# Editing a nanobody against the RNF25 RWD domain

The target is the RWD domain of the mouse E3 ubiquitin-protein ligase RNF25: SEVEVLESIYLDELQVMKGNGRSPWEIFITLHPATAEVQDSQFVCFTLVLRIPVQYPHEVPQISIRNPRGLSDEQIHKISQALGHVAKEGLGTAMLYELIEKGKEILTDN

The starting nanobody, numbered sequentially along its chain: EVQLVESGGGVVQPGGSLRLSCAASGFTISDDSLYWYRQAAGIERELIAAISKKGRTRYVDSVKGRFTISRDNSENTMYLQMNSLRAEDTGLYYCARLDIDSKDYEIYFHSYSWGQGTLVTVSS

Backbone model:
């Protein structure tokens, strides 16, 4: 499945919470700028939480930004808009990898 | 006020064609992604086609090669050209624009076009 592929890519960085009964699956991953960034960018991060509905990929996942550090409200809004756009562009197809990678990309660039 | 109004449905024989329209108001259709969904009796709505703001199109396998999504920016209208229609294409067809909203670092999506849709019936 798509989640198994993500686990192979991100290994211990990705935390998966299986649903119980009718509960959707949740994916947690804390994102940092790429290691090519200078020291000051090491303090910038957030945890991406993806809640996968039963009708995924015909419905977008619920996307949450948790525990942001080193990010202004304007930057968090920009991240939210970018992730929303990735989800809209990927609707109908597997999109979780693109969401994670987009979050990493935005943190690397400013 | 954002509105999307579907039209162009009707009754057609298998192998026939129909063109559905989705008239948009309150936004410019080239500024966002737009979608077609269909709902057959006893089945939840399913996404069948999408057009991105840059004009890229995507289709589910069951309609690929038979249906074509397009838009006319001068009329602010999206279309679904349906060819080689089959009985299983019968259903209500809806167009959609997904609005993005965020609050307390949660991202939400809403559709403005889940009205009545336009009915397509394929029968001999």
């Amino acid at each position: 499945s798509e989640v198994e592929v993500l686990e192979s890519i991100y290994l211990d960085e990705l935390q998966v919470m299986k649903g119980n009964g009718r509960s959707p699956w949740e994916i947690f991953i804390t994102l940092h700028p790429a290691t090519a960034e200078v020291q000051d960018s090491q303090f910038v991060c957030f945890t991406l939480v993806l809640r996968i509905p039963v009708q995924y990929p015909h419905e977008v996942p619920q996307i949450s930004i948790r525990n942001p550090r080193g990010l202004s409200d304007e930057q968090i809004h920009k991240i939210s808009q970018a992730l929303g756009h990735v989800a809209k562009e990927g609707l109908g197809t597997a999109m979780l990898y693109e969401l994670i990678e987009k979050g990493k990309e935005i943190l690397t660039d400013n | 006020e954002v509105q999307l109004v579907e039209s162009g449905g009707g009754v057609v024989q298998p192998g026939g064609s129909l063109r559905l329209s989705c008239a948009a108001s309150g936004f410019t259709i080239s500024d966002d992604s737009l979608y077609w969904y269909r709902q057959a009796a006893g089945i939840e709505r399913e996404l069948i086609a999408a057009i991105s703001k840059k004009g890229r199109t995507r289709y589910v396998d069951s309609v690929k090669g038979r249906f074509t999504i397009s838009r006319d920016n001068s009329e602010n209208t999206m279309y679904l050209q349906m060819n080689s229609l089959r009985a299983e294409d019968t259903g209500l067809y809806y167009c959609a624009r997904l609005d993005i909203d965020s609050k307390d670092y949660e991202i939400y999506f809403h559709s403005y076009s889940w009205g009545q849709g336009t009915l397509v019936t394929v029968s001999s």

Every structure here is a prediction, and every effect comes from comparing modelled interfaces, with nothing measured.

1. The first mutant carries R58W in CDR2, where the arginine hydrogen-bonds to the backbone of target E89 and L91. The edit is predicted to weaken binding relative to the starting design. The nanobody can no longer be placed reliably, perhaps because a rigid indole cannot reproduce the arginine's hydrogen bonds.

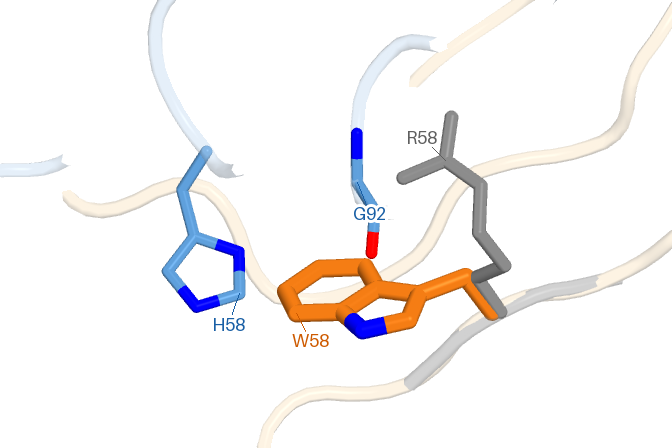
R58W near target H58 and G92, with the old binder laid onto the new pose, the old side chain gray, the new one orange and target residues blue. Dashes in these pictures mark polar contacts in a single prediction; some don't hold up in repeat predictions, and the text doesn't count them.

2. Next come E106N and I107T in CDR3. E106 hydrogen-bonds to target Q62 and S64, while I107 pairs backbones with target I63 and rests against I63, S80 and L83. This mutant is predicted to bind more weakly than the start. Its pose is uncertain, and the loss could come from either the shorter polar side chain or the reduced hydrophobic surface.

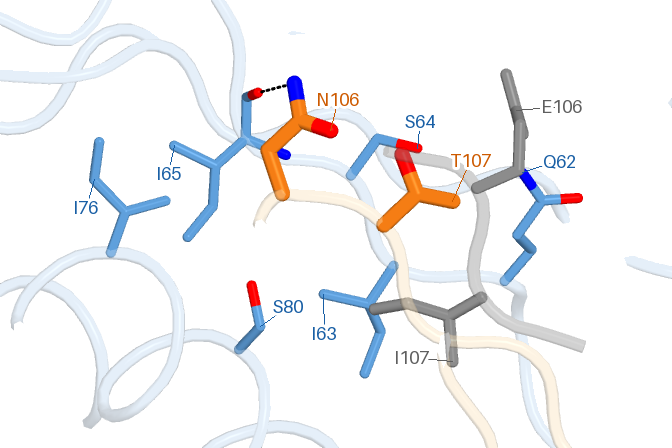
E106N and I107T, overlaid beside target Q62, I63, S64, I65, I76 and S80.

3. I100M changes a CDR3 residue lying against target G84 and K88. It is predicted to strengthen binding, and this mutant becomes the running best. Methionine keeps the same partners, and its unbranched chain may fit them more easily. Elsewhere, binder R56 gains a salt bridge to target E89 and binder L98 reaches target V60, while binder S33 and L98 lose hydrogen bonds.

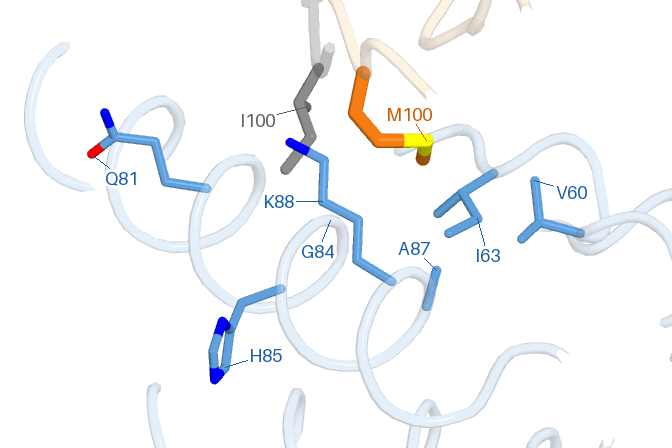
I100M among target V60, I63, Q81, G84, H85, A87 and K88.

4. S33P in CDR1 comes with I107V in CDR3. In the running best, S33 only grazes target K88 and E89, and I107 just brushes target Q62. Weaker binding is predicted. P33 now packs against K88 and E89, and V107 pairs with the target backbone at I63 and touches S80. Losing binder R56's salt bridge and the hydrogen bonds to target H58 may outweigh these gains, though neither edit can be singled out.

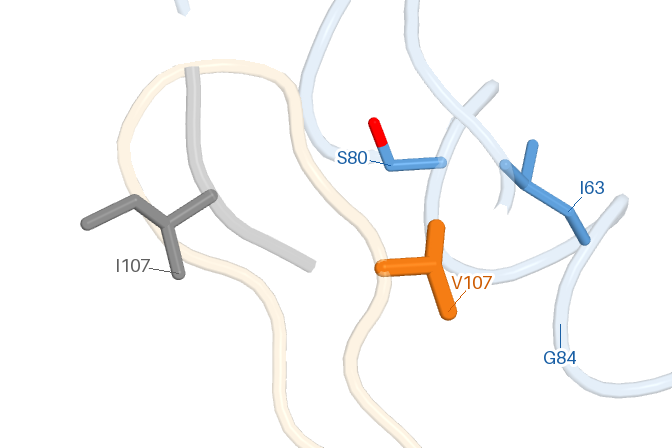
I107V in overlay, with target I63, S80 and G84.

5. R58S shortens the CDR2 side chain that bonds to the backbone of target E89 and L91. Predicted binding is about the same, so the running best stays. The nanobody shifts, setting S58 against target G92. New hydrogen bonds from binder S33 and S52 to E89 may offset the loss of the arginine's bonds, binder R56's salt bridge and the links to target H58.

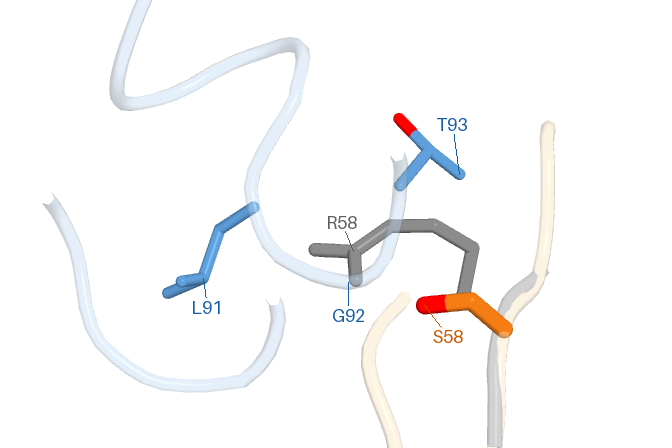
R58S in overlay, with target L91, G92 and T93.

6. In CDR3, S102I replaces a serine that scarcely reaches target S80. The mutant is predicted to bind more weakly than the running best. Yet the isoleucine lies against target H77, S80 and Q81, and the one loss is binder L98's packing with target V60. The contacts do not readily explain this result.

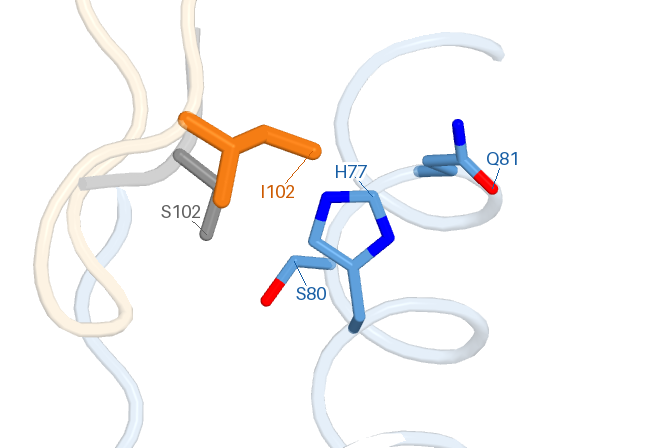
S102I beside target H77, S80 and Q81.

7. This mutant combines R58N in CDR2 with H110K in CDR3. The arginine bonds to the backbone of target E89 and L91, and the histidine leans on target V60. Together the edits are predicted to weaken binding. N58 merely skims the target and K110 finds no lasting partner, so either loss could be responsible.

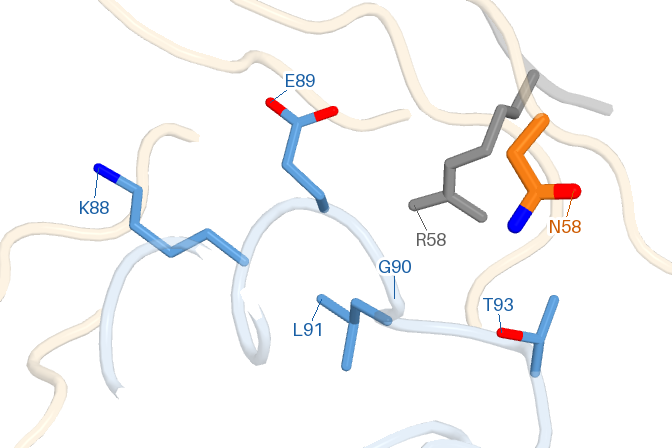
R58N with target K88, E89, G90, L91 and T93.

8. M100R puts arginine in place of the CDR3 methionine that covers target G84 and K88. Binding is predicted to be far weaker, and no reliable pose emerges. A plausible reason is that a positive charge is poorly tolerated in a close-packed spot next to the target's lysine.

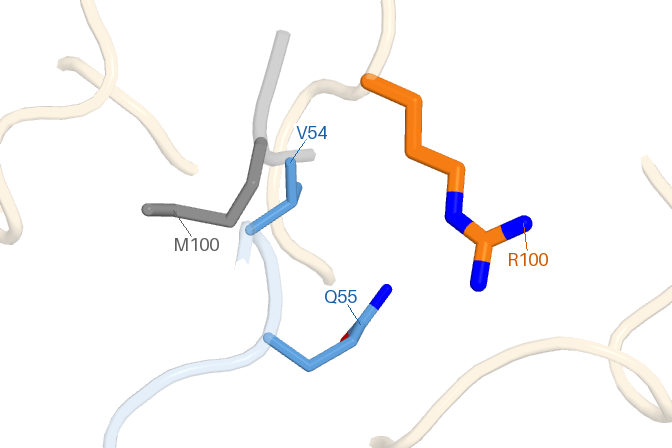
M100R in overlay, with target V54 and Q55.

9. Now take Y35Q in CDR1 with R56H in CDR2. Y35 hydrogen-bonds to the backbone of target K88 and touches L91, while R56 forms a salt bridge with target E89. Predicted binding hardly changes, and neither edit is kept. In a shifted pose, Q35 still touches L91 and H56 only brushes E89. New hydrogen bonds, from binder S33 to the K88 backbone and from binder S52 to E89, may compensate.

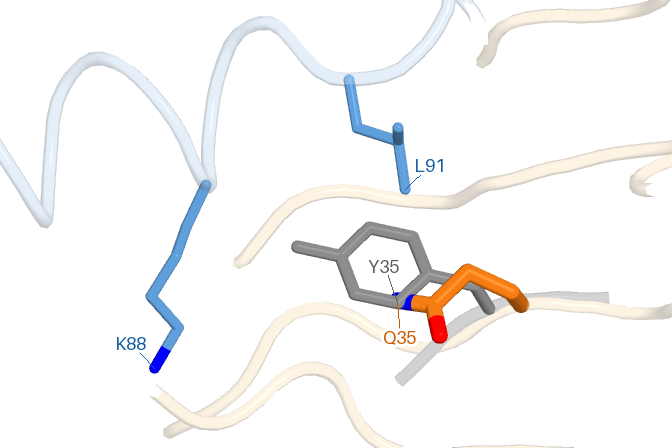
Y35Q beside target K88 and L91.

10. Y112H exchanges a CDR3 tyrosine that hydrogen-bonds to the backbone of target V60. The edit is predicted to weaken binding. Histidine makes no persistent contact, probably because it lacks the reach of the tyrosine hydroxyl, and binder L98 also loses its hold on V60.

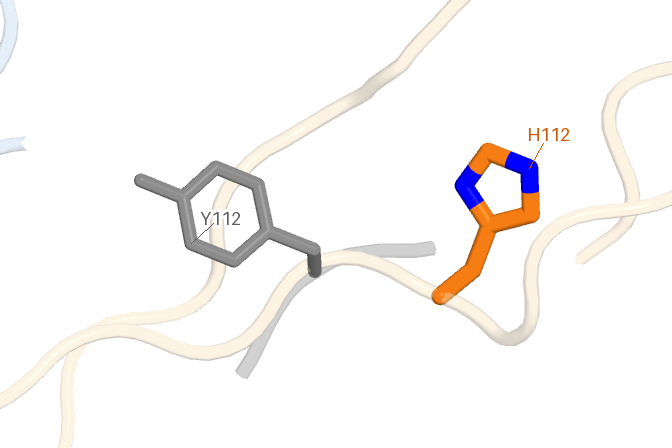
Y112H in overlay, with no target residue near enough to draw.

11. R58S returns, now with H110E in CDR3. The old residues contact the backbone of target E89 and L91, and target V60, respectively. This mutant is predicted to bind far more weakly, and its placement is unresolved. Since R58S alone makes little difference on this background, suspicion falls on H110E or the combination. A carboxylate would be a poor neighbor for the nonpolar V60.

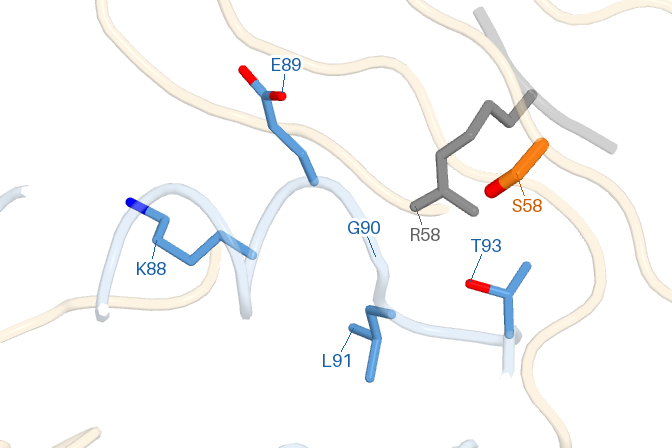
R58S with target K88, E89, G90, L91 and T93.

12. S52H in CDR2 is paired with Y108M in CDR3. S52 sits at the fringe of target E89. In the running best it is Y108 that pairs backbones with target I63, also packing against I63, S80 and G84. The prediction is that binding probably weakens. H52 gains hydrogen bonds to target H85 and E89, but M108 has no stable contact, which may cost more than the histidine adds.

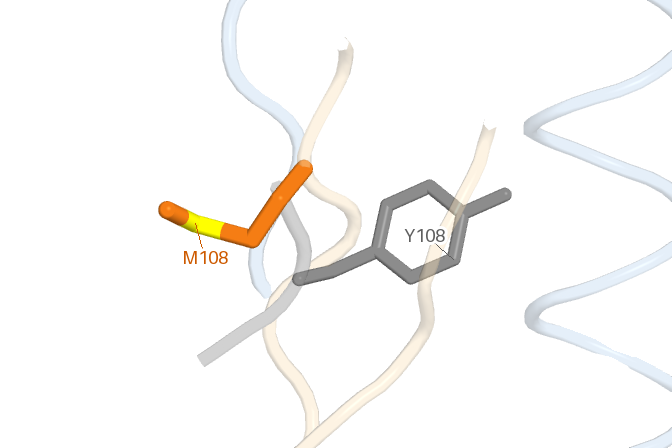
Y108M in overlay, with no target residue within drawing range.

13. Y108T changes that tyrosine alone, at its contact with target I63, S80 and G84. The mutant is predicted to bind more weakly than the running best. Threonine touches only target Q62 and lacks the backbone pairing. As methionine also fails to hold this site, the aromatic ring may help seat the loop between the target's strand and helix.

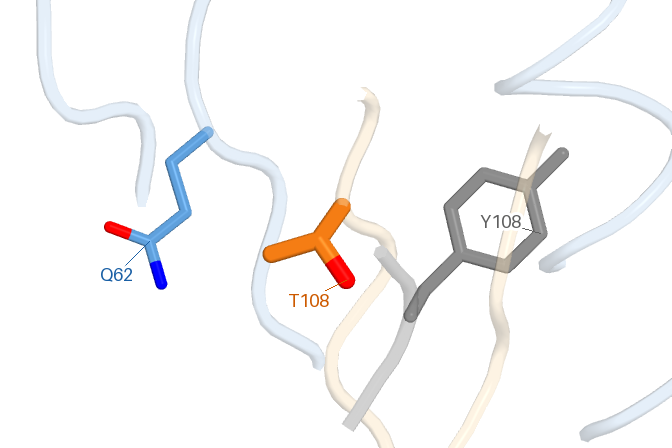
Y108T in overlay, beside target Q62.

14. S52N alters the CDR2 serine that lightly touches target E89. Tighter binding is predicted, and the edit joins I100M in the running best. Asparagine both hydrogen-bonds to E89 and packs against it, while binder R56 gives up its salt bridge. The longer amide seems to span a gap that serine leaves open in this pose.

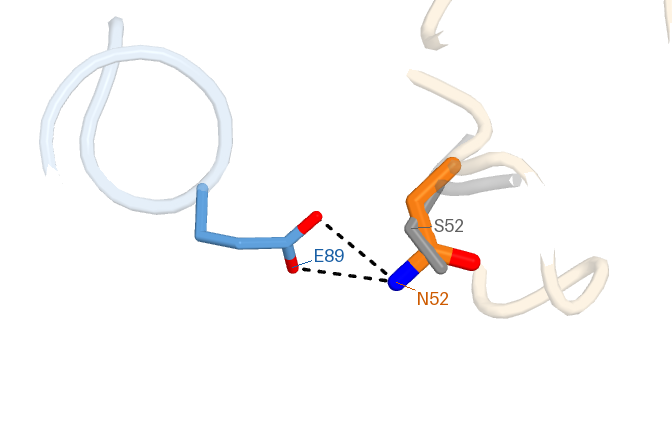
S52N beside target E89.

15. R58S is now made with N52 present, again removing the arginine that bonds to the backbone of target E89 and L91. Here it is predicted to weaken binding. The pose moves: S58 bonds to the L91 backbone and touches target G92, but framework contacts with target Q55 and H58 disappear. Perhaps binder position 52, already engaged with E89, has less compensation to offer than in mutant 5.

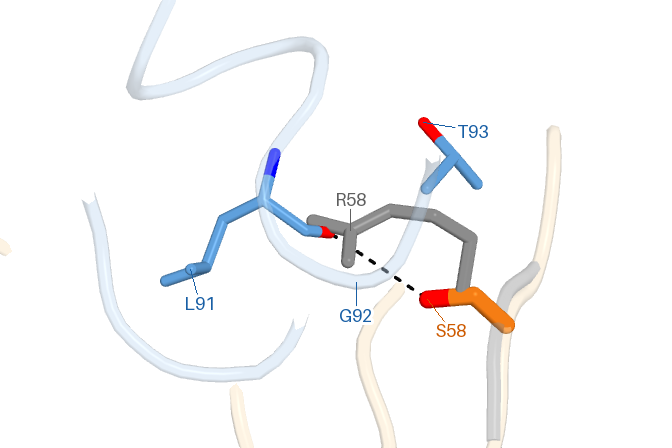
R58S overlaid near target L91, G92 and T93.

16. K53R in CDR2 comes with S102I in CDR3. K53 has no regular partner on the target, and S102 just grazes target S80. The mutant is predicted to bind more tightly and becomes the running best. With a shift in pose, R53 packs against target H85 and forms a salt bridge with E89, while I102 covers target H77, S80 and Q81. These helix contacts may outweigh the lost framework contacts and the approach of binder R97 to the like-charged target K88. S102I alone is unfavorable on an earlier background and K53R is never tried alone, so the credit goes to the pair.

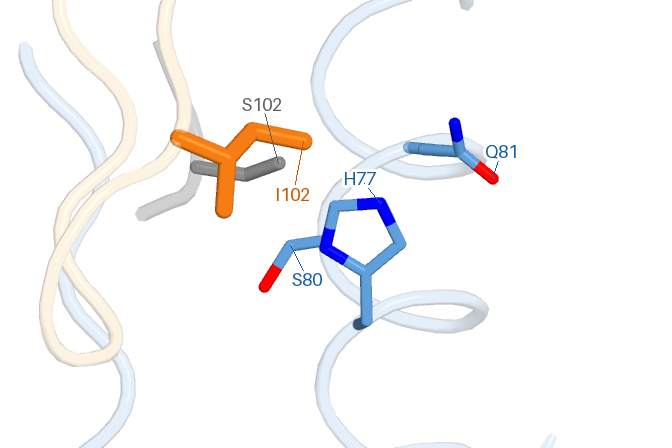
S102I against target H77, S80 and Q81.

The overall best design carries S52N, K53R, I100M and S102I: EVQLVESGGGVVQPGGSLRLSCAASGFTISDDSLYWYRQAAGIERELIAAINRKGRTRYVDSVKGRFTISRDNSENTMYLQMNSLRAEDTGLYYCARLDMDIKDYEIYFHSYSWGQGTLVTVSS

It is predicted to bind far more tightly than the start, with moderate confidence in the modelled interface.

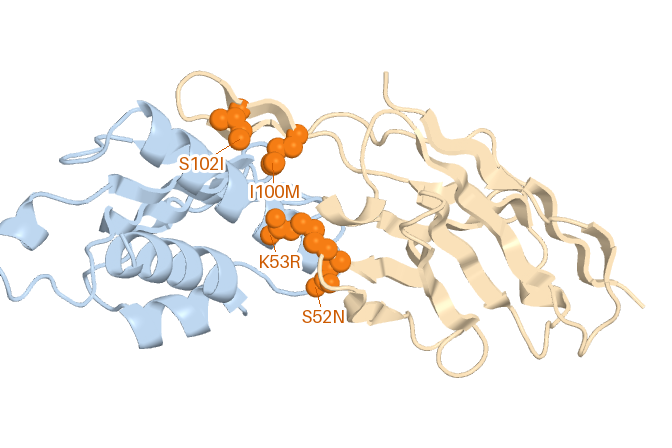
The final complex, with the target pale blue, the binder pale orange and side chains that differ from the start as orange spheres.

So what does this target want from a binder? The predictions favor a CDR3 that pairs with the target strand at I63 and I65, through binder I107 and Y105 in the final design. They also favor nonpolar side chains at binder 98, 100 and 109, covering target V60 and the helix around G84 and K88, with methionine preferred at 100. Isoleucine at binder 102 extends that cover, but features in a predicted gain only alongside N52 and R53.

Around the helix's charged end, the predictions favor complementary polar groups: binder D32 for target K88, an amide at 52 and arginine at 53 for target E89, and arginine at 58 for the backbone of E89 and L91. Binder Y35 and L47 supply packing for target L91, and the tyrosines at binder 108 and 112 are worth keeping.

The predictions argue against arginine at binder 100, tryptophan at 58 and, on the evidence of paired edits, charge at 110 or trimming 106 and 107 together. They also caution that extra contacts at an edited residue need not help, and that an edit tolerated on one background can be costly on another.